# Substitutions in an antibody Fv against a cyanobacterial adenylyltransferase

The target was a probable nicotinate-nucleotide adenylyltransferase from Cyanobacteriota.

Target sequence: MRVALFGTSADPPTSGHLAILCWLSQRFDWVAVWAADNPFKPQQTPLEHRSEMLRLLVEEMPQQNVGFHPELSSYRTLETVEKAKQRWGEGVDLTLVIGSDLISQLPRWYQVKDLLQQVQLLVVPRPGYAIENDNIEGLRQLGGTIAIADLTGLDVSSTAYRKNGDTQVLTPLIQAYIHQQHLYKCQDAPKEKLSIR

Starting Fv, with each chain numbered sequentially: VH: QVQLVQSGAEVKKPGASVKVSCKASGYNFTVYRMNWVRQAPRQGLEWMGMILPLDGKTRYAQKFKDRVTMTRDTSTSTVYMELSSLRSEDTAVYYCARFNKDSPESLGKNYWGQGTLVTVSS VL: DIVMTQTPLSLSVTPGQPASISCRSSESVQHSKAITFLYWYLHKPGQPPQLLIYLASKRASGVPDRFSGSGSGTDFTLKISRVEAEDVGVYYCMQGPDEFITFGGGTKVEIK

Predicted complex (target, then binder):
């Protein structure tokens, strides 16, 4: 059984996250996704809200092999792997899904050599974060088995929403949650939708 | 603690409508689906439909879709189920329920209201 | 709609004896080798239904270990290794809880 492990900031979840989850659902027996803190990013929307939004996004998906797994969240990815083996058995084939923005940080992760012996890596390309051969080879020298996801460049990100107020990157349900919970206030949504700009 | 409290028993005549309420407390009401299930004496348990209170979107069982309407009031954390064109076979206990699916620690938990007896008699 | 068919419709069991209840779905409710969204409930008169088994084989909190679930795909079984007086009621299988939910027709368990 092949399981994809996808921890993501989801701040907020976007149609980009949907595209990744849909792509994974076609290639794995199960896709486990959760909202996670990035220890290298101190200013995030509270995990409670990011988790609730991501759960709502997953529950909207027609794919039935995608599940929300908050119990897998950990500061230490090796602990996440242990939890996954307890859930799906010691013989489960685990693939850790990471964005290309994390490749350069990965060698600094807790017990990265032990981690890379227990999972395959699947790198999802992100605009602005080139996948350099030296970084990939460095991970292989640490014992990693790495593949790059063949995703066409959907440039939809949580950062675009937070900085520019581009609500087109959000599903209607996530927009409703944000509005109800008063998240991301001071977003300058263009009031000039009254005219062609 | 999660609590679901339903409105009281009702007696209706055939052709009438009934509206049962379910008030939720102890959790974030808007982000969990609320289900309606009835138990008729000869039919057993039947799922009628669900609503997500956040956006009010509903899904109805095919058997009931032409007669059931589910709504919510987020200001009072209350879901409503209305069943129209009542018949004698609609005599049942009606339950609201929150089923969990989304994580291992929640999959073994679900929450039910106390039930509302609706009697349809001429 | 997925149809859930239970057999038998009723059981009369001597206390301390085993019981077995079958549930068959019209379509597979197995979403992966590890994940099957099949549930077992016990409904006692005057009480809301109680969850016994989730994910085909996992016992809900507080459920005695004399209850066990098994099966995959379209065929599922609830076993009670030793029936007790408090086990009387109507047992239901259920598929869900995502898009649409379907209950089985029920199996009434009585003490003989």
């Amino acid at each position: 059984m092949r399981v994809a492990l996808f921890g993501t900031s989801a701040d907020p979840p976007t149609s980009g996250h949907l595209a990744i989850l849909c792509w994974l659902s076609q290639r794995f027996d199960w896709v486990a996704v959760w909202a996670a803190d990035n220890p290298f990013k101190p200013q995030q929307t509270p995990l409670e809200h990011r988790s609730e939004m991501l759960r709502l996004l997953v529950e909207e998906m027609p794919q039935q092999n995608v599940g929300f797994h908050p119990e897998l969240s950990s500061y230490r990815t090796l602990e996440t792997v242990e939890k996954a083996k307890q859930r799906w058995g010691e013989g489960v084939d685990l693939t850790l899904v990471i964005g290309s923005d994390l490749i350069s940080q990965l060698p600094r992760w807790y017990q990265v050599k032990d981690l890379l012996q227990q999972v395959q890596l699947l790198v999802v390309p992100r605009p602005g974060y080139a996948i350099e051969n030296d970084n990939i080879e460095g991970l292989r020298q640490l014992g990693g088995t790495i593949a790059i996801a063949d995703l066409t460049g959907l440039d939809v990100s949580s950062t675009a929403y937070r900085k520019n107020g581009d609500t087109q990157v959000l599903t209607p349900l996530i927009q409703a949650y944000i509005h109800q919970q008063h998240l991301y206030k001071c977003q300058d949504a263009p009031k000039e939708k009254l005219s062609i700009r | 603690q999660v609590q679901l409290v339903q409105s009281g028993a009702e007696v209706k005549k055939p052709g009438a409508s009934v509206k049962v309420s379910c008030k939720a407390s102890g959790y974030n009401f808007t982000v969990y689906r609320m289900n309606w299930v009835r138990q008729a004496p000869r039919q057993g348990l039947e799922w009628m439909g669900m609503i997500l209170p956040l956006d009010g979107k509903t899904r109805y069982a095919q058997k009931f879709k032409d007669r059931v309407t589910m709504t919510r009031d987020t200001s009072t954390s209350t879901v409503y189920m209305e069943l129209s064109s009542l018949r004698s076979e609609d005599t049942a206990v009606y339950y609201c329920a929150r089923f969990n699916k989304d994580s291992p620690e929640s999959l073994g938990k679900n929450y039910w209201g106390q039930g509302t007896l609706v009697t349809v008699s001429s | 709609d997925i149809v859930m068919t239970q057999t038998p419709l009723s059981l009369s069991v001597t206390p301390g004896q085993p019981a077995s209840i079958s549930c068959r779905s019209s379509e597979s409710v197995q979403h992966s080798k590890a994940i099957t969204f099949l549930y077992w409930y016990l409904h006692k008169p005057g009480q809301p239904p109680q969850l016994l088994i989730y994910l085909a084989s996992k016992r809900a909190s507080g459920v005695p270990d004399r209850f066990s679930g098994s099966g995959s795909g379209t065929d599922f079984t609830l076993k009670i290794s030793r029936v007790e007086a408090e086990d009387v009621g109507v047992y239901y299988c259920m598929q869900g809880p995502d898009e649409f939910i379907t209950f089985g027709g029920g199996t009434k368990v009585e003490i003989k």

Every structure and every effect on binding described here was predicted by computation, and none was measured.

Design 1. Light-chain G96H increased predicted affinity over the starting Fv. The glycine had made no stable contact, whereas the histidine lay against target Q64. The pose also shifted: heavy-chain K101 gained hydrogen bonds to the backbone of target V58 and M61, and heavy-chain P104 met target W30, while light-chain I35 left W30 and some other contacts lapsed. The benefit may have come from this resettling as well as from the new side chain. This design became the template, the best so far and the base for further substitutions.

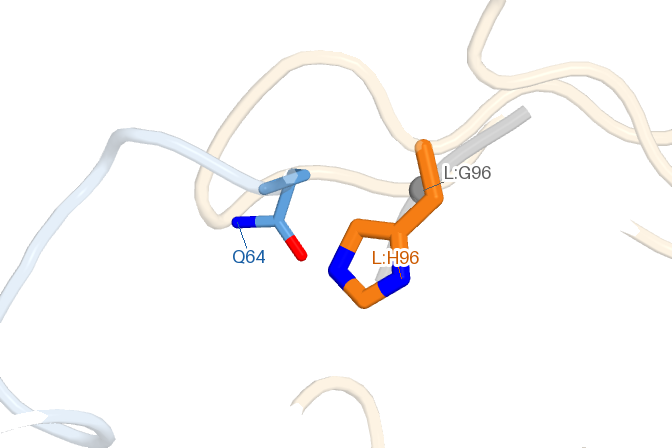
Light-chain G96H beside target Q64, with the old binder overlaid on the new pose, the old side chain in gray, the new in orange and the target residue in blue. Here and below, any dashes link polar atoms that lie close in one sampled model; the description keeps to bonds found in a majority of the models.

Design 2. With light-chain I35F, the Fv was predicted to bind more tightly. In the template, this CDR-L1 isoleucine touched only target D29, while phenylalanine reached M1 and W30 as well. A broad aromatic ring probably covers the methionine and tryptophan better than a short, branched side chain can. Heavy-chain contacts rearranged too, with R33 gaining hydrogen bonds to target E59 and E60, and V31 and L54 leaving target Y177. The substitution was carried forward.

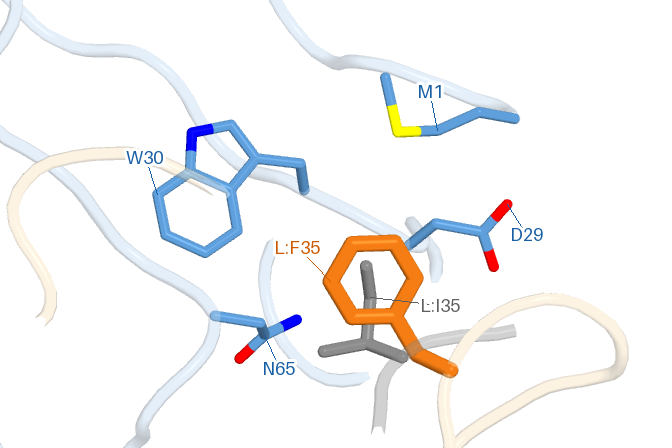
Light-chain I35F with target M1, D29, W30 and N65.

Design 3. Heavy-chain E105Y sharply reduced predicted binding. The CDR-H3 glutamate had formed a salt bridge with target R87 and a hydrogen bond to target W88. Tyrosine is bulkier and uncharged, so losing that pairing is a plausible cause, although the variant could not be placed reliably enough to read its contacts. The template kept E105.

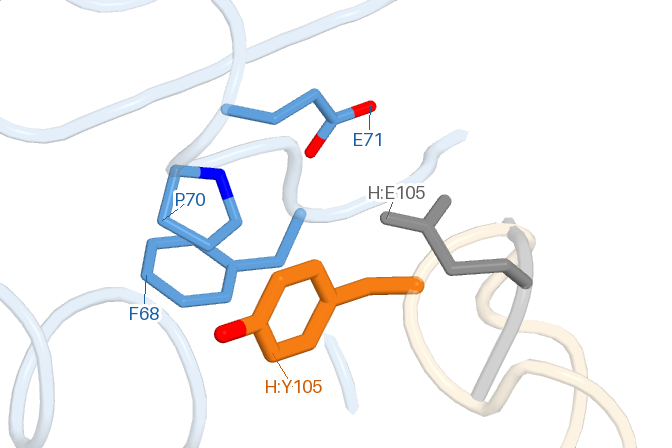
Heavy-chain E105Y with target F68, P70 and E71, the old binder overlaid on the new pose.

Design 4. Heavy-chain L54I left predicted binding essentially unchanged. Leucine at this CDR-H2 position rested against target L56 and L173, and isoleucine retained only L56. The two are equally large and both hydrophobic, which suggests that the exact branching mattered little on this patch. The substitution was not kept.

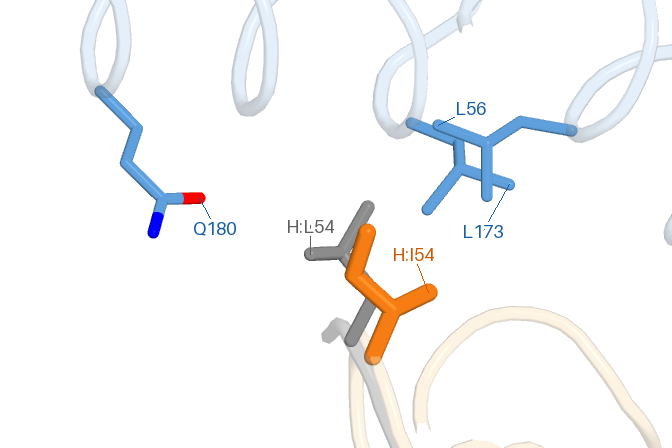
Heavy-chain L54I near target L56, L173 and Q180.

Design 5. Light-chain D98Q made no appreciable difference to predicted affinity. The CDR-L3 aspartate only grazed target P62 and Q64, and glutamine brushed the same residues along with Q63. At the edge of the interface, neither the charge nor the length seemed to count for much. The template stayed as it was.

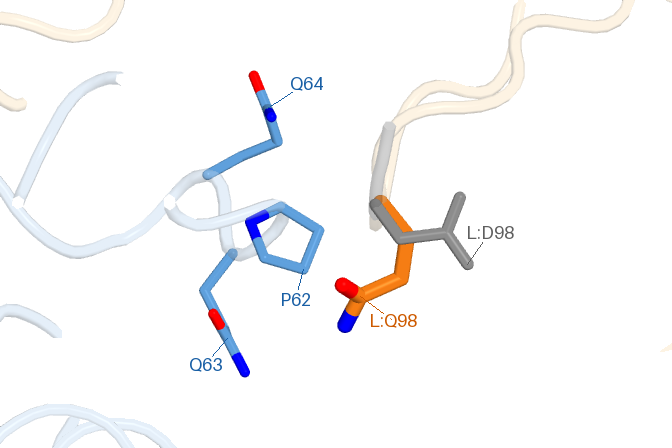
Light-chain D98Q beside target P62, Q63 and Q64.

Design 6. Heavy-chain V31L improved the modelled interface. The CDR-H1 valine had contacted R55 and L56 on a target helix, and leucine kept both while extending to E52, one turn away. Nearby, heavy-chain L54 regained target Y177 and formed a hydrogen bond from its backbone to target Q180. The longer side chain probably filled the space along the helix more fully. This design became the template.

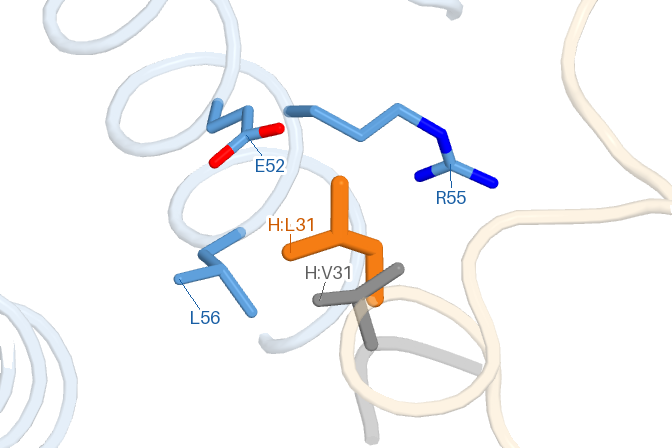
Heavy-chain V31L with target E52, R55 and L56.

Design 7. After heavy-chain L52Y, predicted binding was about the same. The CDR-H2 leucine touched target L173, and tyrosine added target E59 and E60. However, heavy-chain R33 lost its hydrogen bond to the backbone of target E60, so the gain and the loss may have cancelled. Leucine was retained.

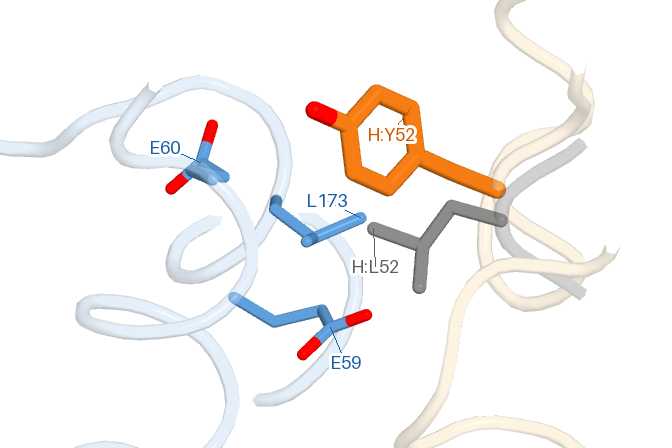
Heavy-chain L52Y among target E59, E60 and L173.

Design 8. The Fv carrying light-chain H31Y was predicted to bind far more weakly. The CDR-L1 histidine had hydrogen-bonded to target N65 and to the backbone of target S25 and F28, whereas tyrosine merely leaned on N65. Heavy-chain contacts with target R55 and Q180 were also lost. The compact imidazole, whose nitrogens can donate or accept hydrogen bonds, seems to fit this polar site better than a longer phenol. The template kept histidine.

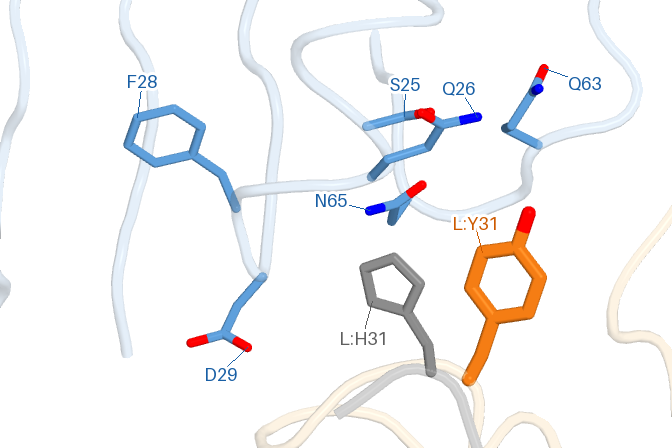
Light-chain H31Y with target S25, F28, D29 and N65.

Design 9. Light-chain F35P caused a large decrease in predicted affinity. Proline removed the ring that had covered target M1, D29 and W30, and no dependable binding pose emerged. It also restricts the backbone, so lost surface and an altered CDR-L1 shape are both possible explanations. Phenylalanine stayed in the template.

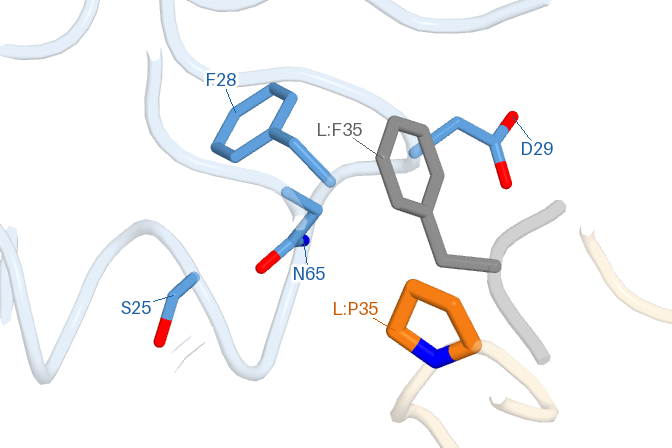
Light-chain F35P with target S25, F28, D29 and N65, the old binder overlaid on the new pose.

Design 10. With light-chain E99V, predicted affinity held steady. The CDR-L3 glutamate had only glancing contact with target P62 and Q64, while valine settled against P62. Elsewhere, heavy-chain R33 lost its hydrogen bond to the backbone of target E60, perhaps offsetting the small nonpolar gain. The substitution was dropped.

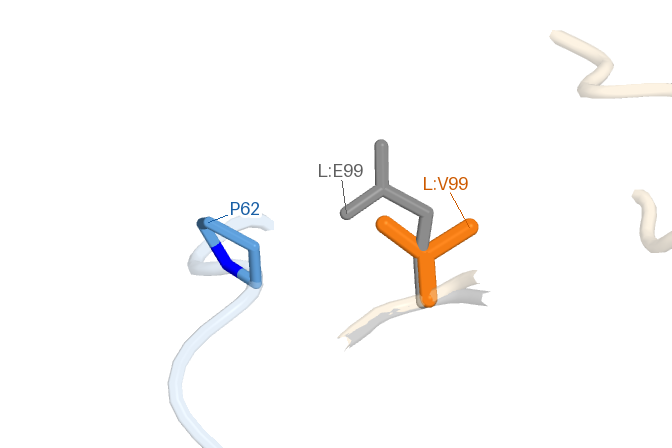
Light-chain E99V next to target P62.

Design 11. Heavy-chain E105D made the modelled interface deteriorate severely. Glutamate had engaged target R87 and W88, but the aspartate variant had no trustworthy pose. Aspartate keeps the negative charge and is just one methylene shorter. Taken with E105Y, this suggests that the position needs both a carboxylate and the reach to deliver it. E105 was again retained.

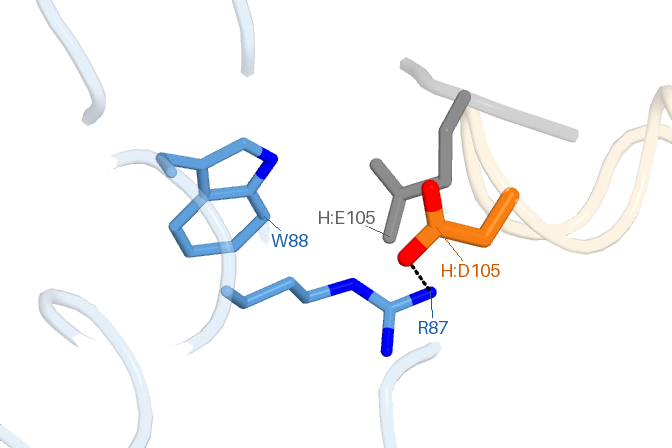
Heavy-chain E105D with target R87 and W88.

Design 12. Heavy-chain K101R + light-chain P97L + light-chain D98Q improved predicted binding. The CDR-H3 lysine had hydrogen-bonded to the backbone of target V58, M61 and Q63, and arginine added V66 while giving up contact with Q64. Both light-chain positions remained at the fringe of target P62 and Q64. Meanwhile, light-chain E99 closed on target P62, and heavy-chain L31 eased away from target R55. Arginine's broad guanidinium group suits a cluster of backbone carbonyls, and D98Q alone had been neutral, but neither K101R nor P97L was tested alone, so the gain belongs to the set. All three entered the template.

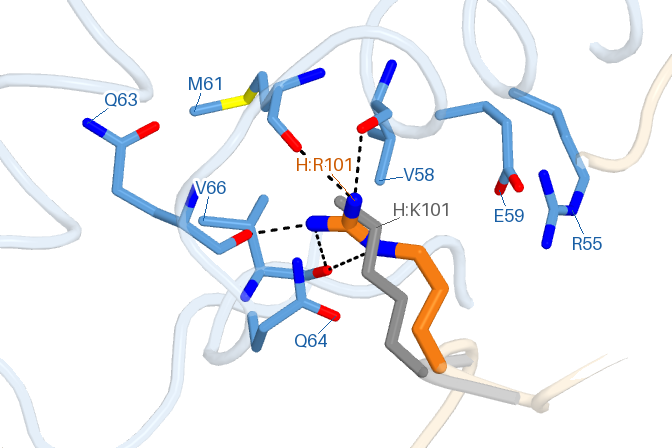
Heavy-chain K101R with target V58, M61, Q63, Q64 and V66.

Design 13. Heavy-chain L54Y + light-chain H31Y + light-chain H96S decreased predicted affinity. Heavy-chain Y54 kept the contacts with target L56, L173 and Y177 and also lay against Q180. Light-chain Y31 hydrogen-bonded to target S25 and N65 this time, but again lacked the bond to the F28 backbone. Light-chain S96 still hydrogen-bonded to target Q64, without the histidine's close packing, and heavy-chain R101 lost its bond to target V66. H31Y is a suspect given its earlier result, though the effects could not be separated. None of the three was kept.

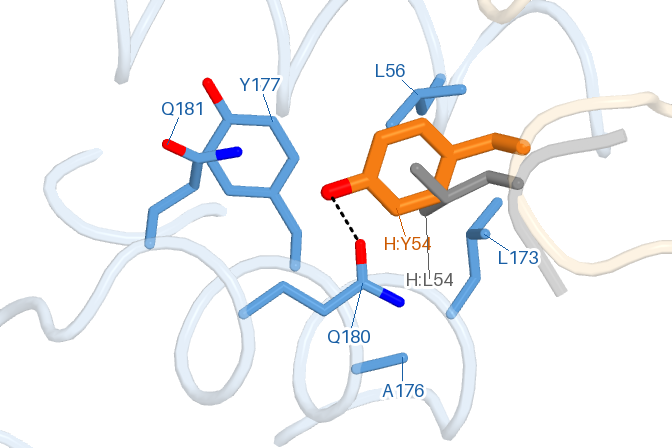
Heavy-chain L54Y with target L56, L173, Y177 and Q180.

Design 14. With heavy-chain R101D, the Fv was predicted to bind much more weakly. Arginine had donated hydrogen bonds to the backbone of target V58, M61, Q63 and V66. The variant's pose was too uncertain to interpret, but a short, negatively charged side chain would be expected neither to reach those carbonyls nor to donate to them. The template kept arginine.

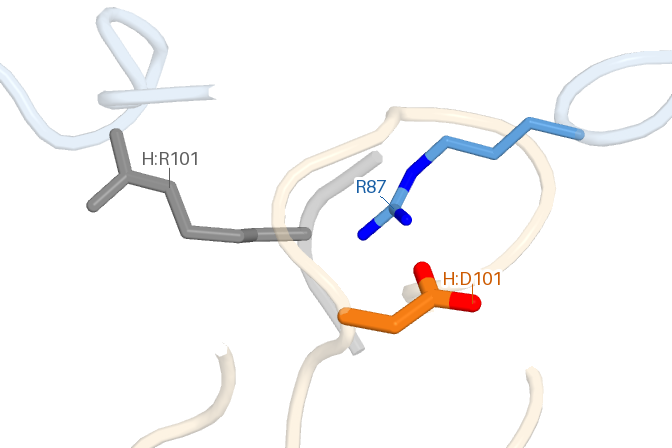
Heavy-chain R101D and target R87, with the old binder overlaid on the new pose.

Design 15. Heavy-chain N28R had no clear effect on predicted binding. The CDR-H1 asparagine's hydrogen bond to target E52 became a salt bridge. Charge pairs often return little once the costs of shedding water and ordering a long side chain are paid, which may have been the case here. The substitution was not adopted.

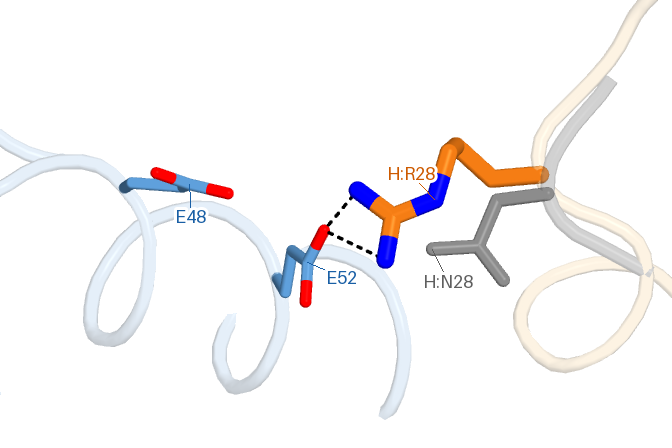
Heavy-chain N28R near target E48 and E52.

Design 16. Heavy-chain T30S + Y32K + L54M left predicted affinity about where it was. Serine, like threonine, only skimmed target L56. Lysine replaced the tyrosine's contact with target R55 by a nearby positive charge, which should be unfavorable. Methionine kept target L56, L173 and Y177 and exchanged a backbone hydrogen bond to Q180 for packing, while heavy-chain L31 returned to target R55. The effects may have been individually small or may have offset one another. The template was unchanged.

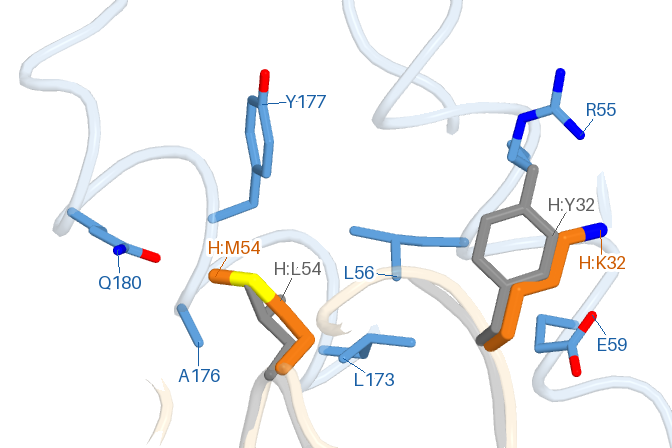
Heavy-chain L54M and Y32K with target R55, L56, L173, Y177 and Q180.

Design 17. The heavy-chain Y32F variant was predicted to bind about as tightly as the template. Phenylalanine lay against target R55 as tyrosine had, implying that the hydroxyl was dispensable. Added packing of heavy-chain L31 against target R55 and heavy-chain L54 against target Q180 brought no evident benefit. Tyrosine was retained.

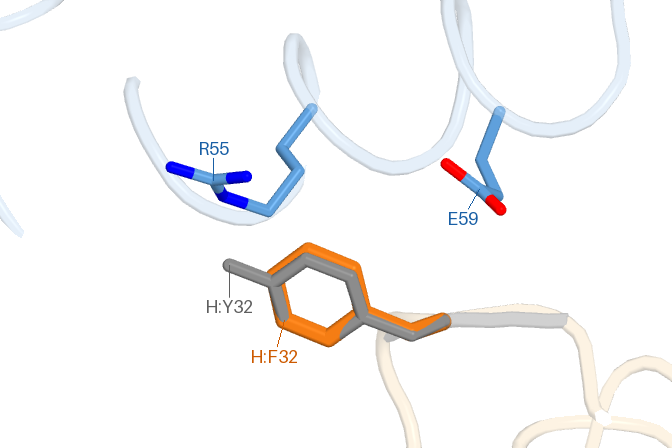
Heavy-chain Y32F beside target R55 and E59.

The best design overall was design 12, which had a confidently modelled interface and was predicted to bind far more tightly than the starting Fv. It carried heavy-chain V31L + K101R and light-chain I35F + G96H + P97L + D98Q.

Final sequence: VH: QVQLVQSGAEVKKPGASVKVSCKASGYNFTLYRMNWVRQAPRQGLEWMGMILPLDGKTRYAQKFKDRVTMTRDTSTSTVYMELSSLRSEDTAVYYCARFNRDSPESLGKNYWGQGTLVTVSS VL: DIVMTQTPLSLSVTPGQPASISCRSSESVQHSKAFTFLYWYLHKPGQPPQLLIYLASKRASGVPDRFSGSGSGTDFTLKISRVEAEDVGVYYCMQHLQEFITFGGGTKVEIK

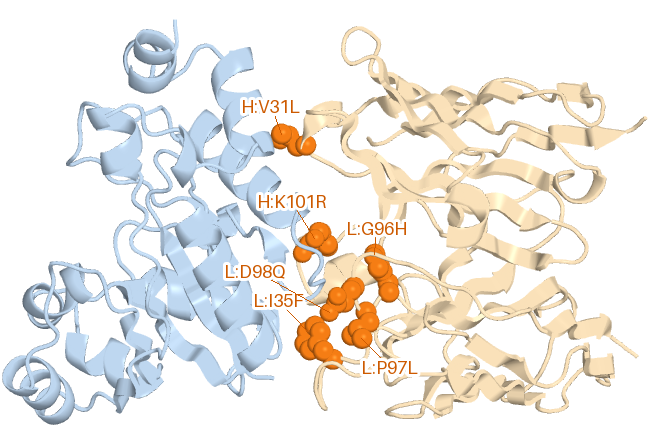
The whole final complex, with the target in pale blue, the binder in pale orange and the side chains that differ from the start as orange spheres.

Against this target, the predictions favor precisely fitted polar anchors. These are a long, positively charged donor at heavy-chain 101 for the target backbone between V58 and V66, glutamate at heavy-chain 105 for target R87 and W88, and histidine at light-chain 31 for target S25, F28 and N65. Around them, the predictions favor side chains large enough to cover the neighboring surface: phenylalanine at light-chain 35 against target M1, D29 and W30, histidine at light-chain 96 against target Q64, and leucine at heavy-chain 31 along the target helix bearing E52 and L56.

Heavy-chain 28, 30, 32, 52 and 54 and light-chain 98 and 99 appeared more tolerant, with aliphatic residues at heavy-chain 54 suiting the patch around target L56 and L173. Extra contacts at these positions did not by themselves raise predicted affinity. The changes to avoid are an acid at heavy-chain 101, a shorter or aromatic residue at heavy-chain 105, tyrosine at light-chain 31 and proline at light-chain 35.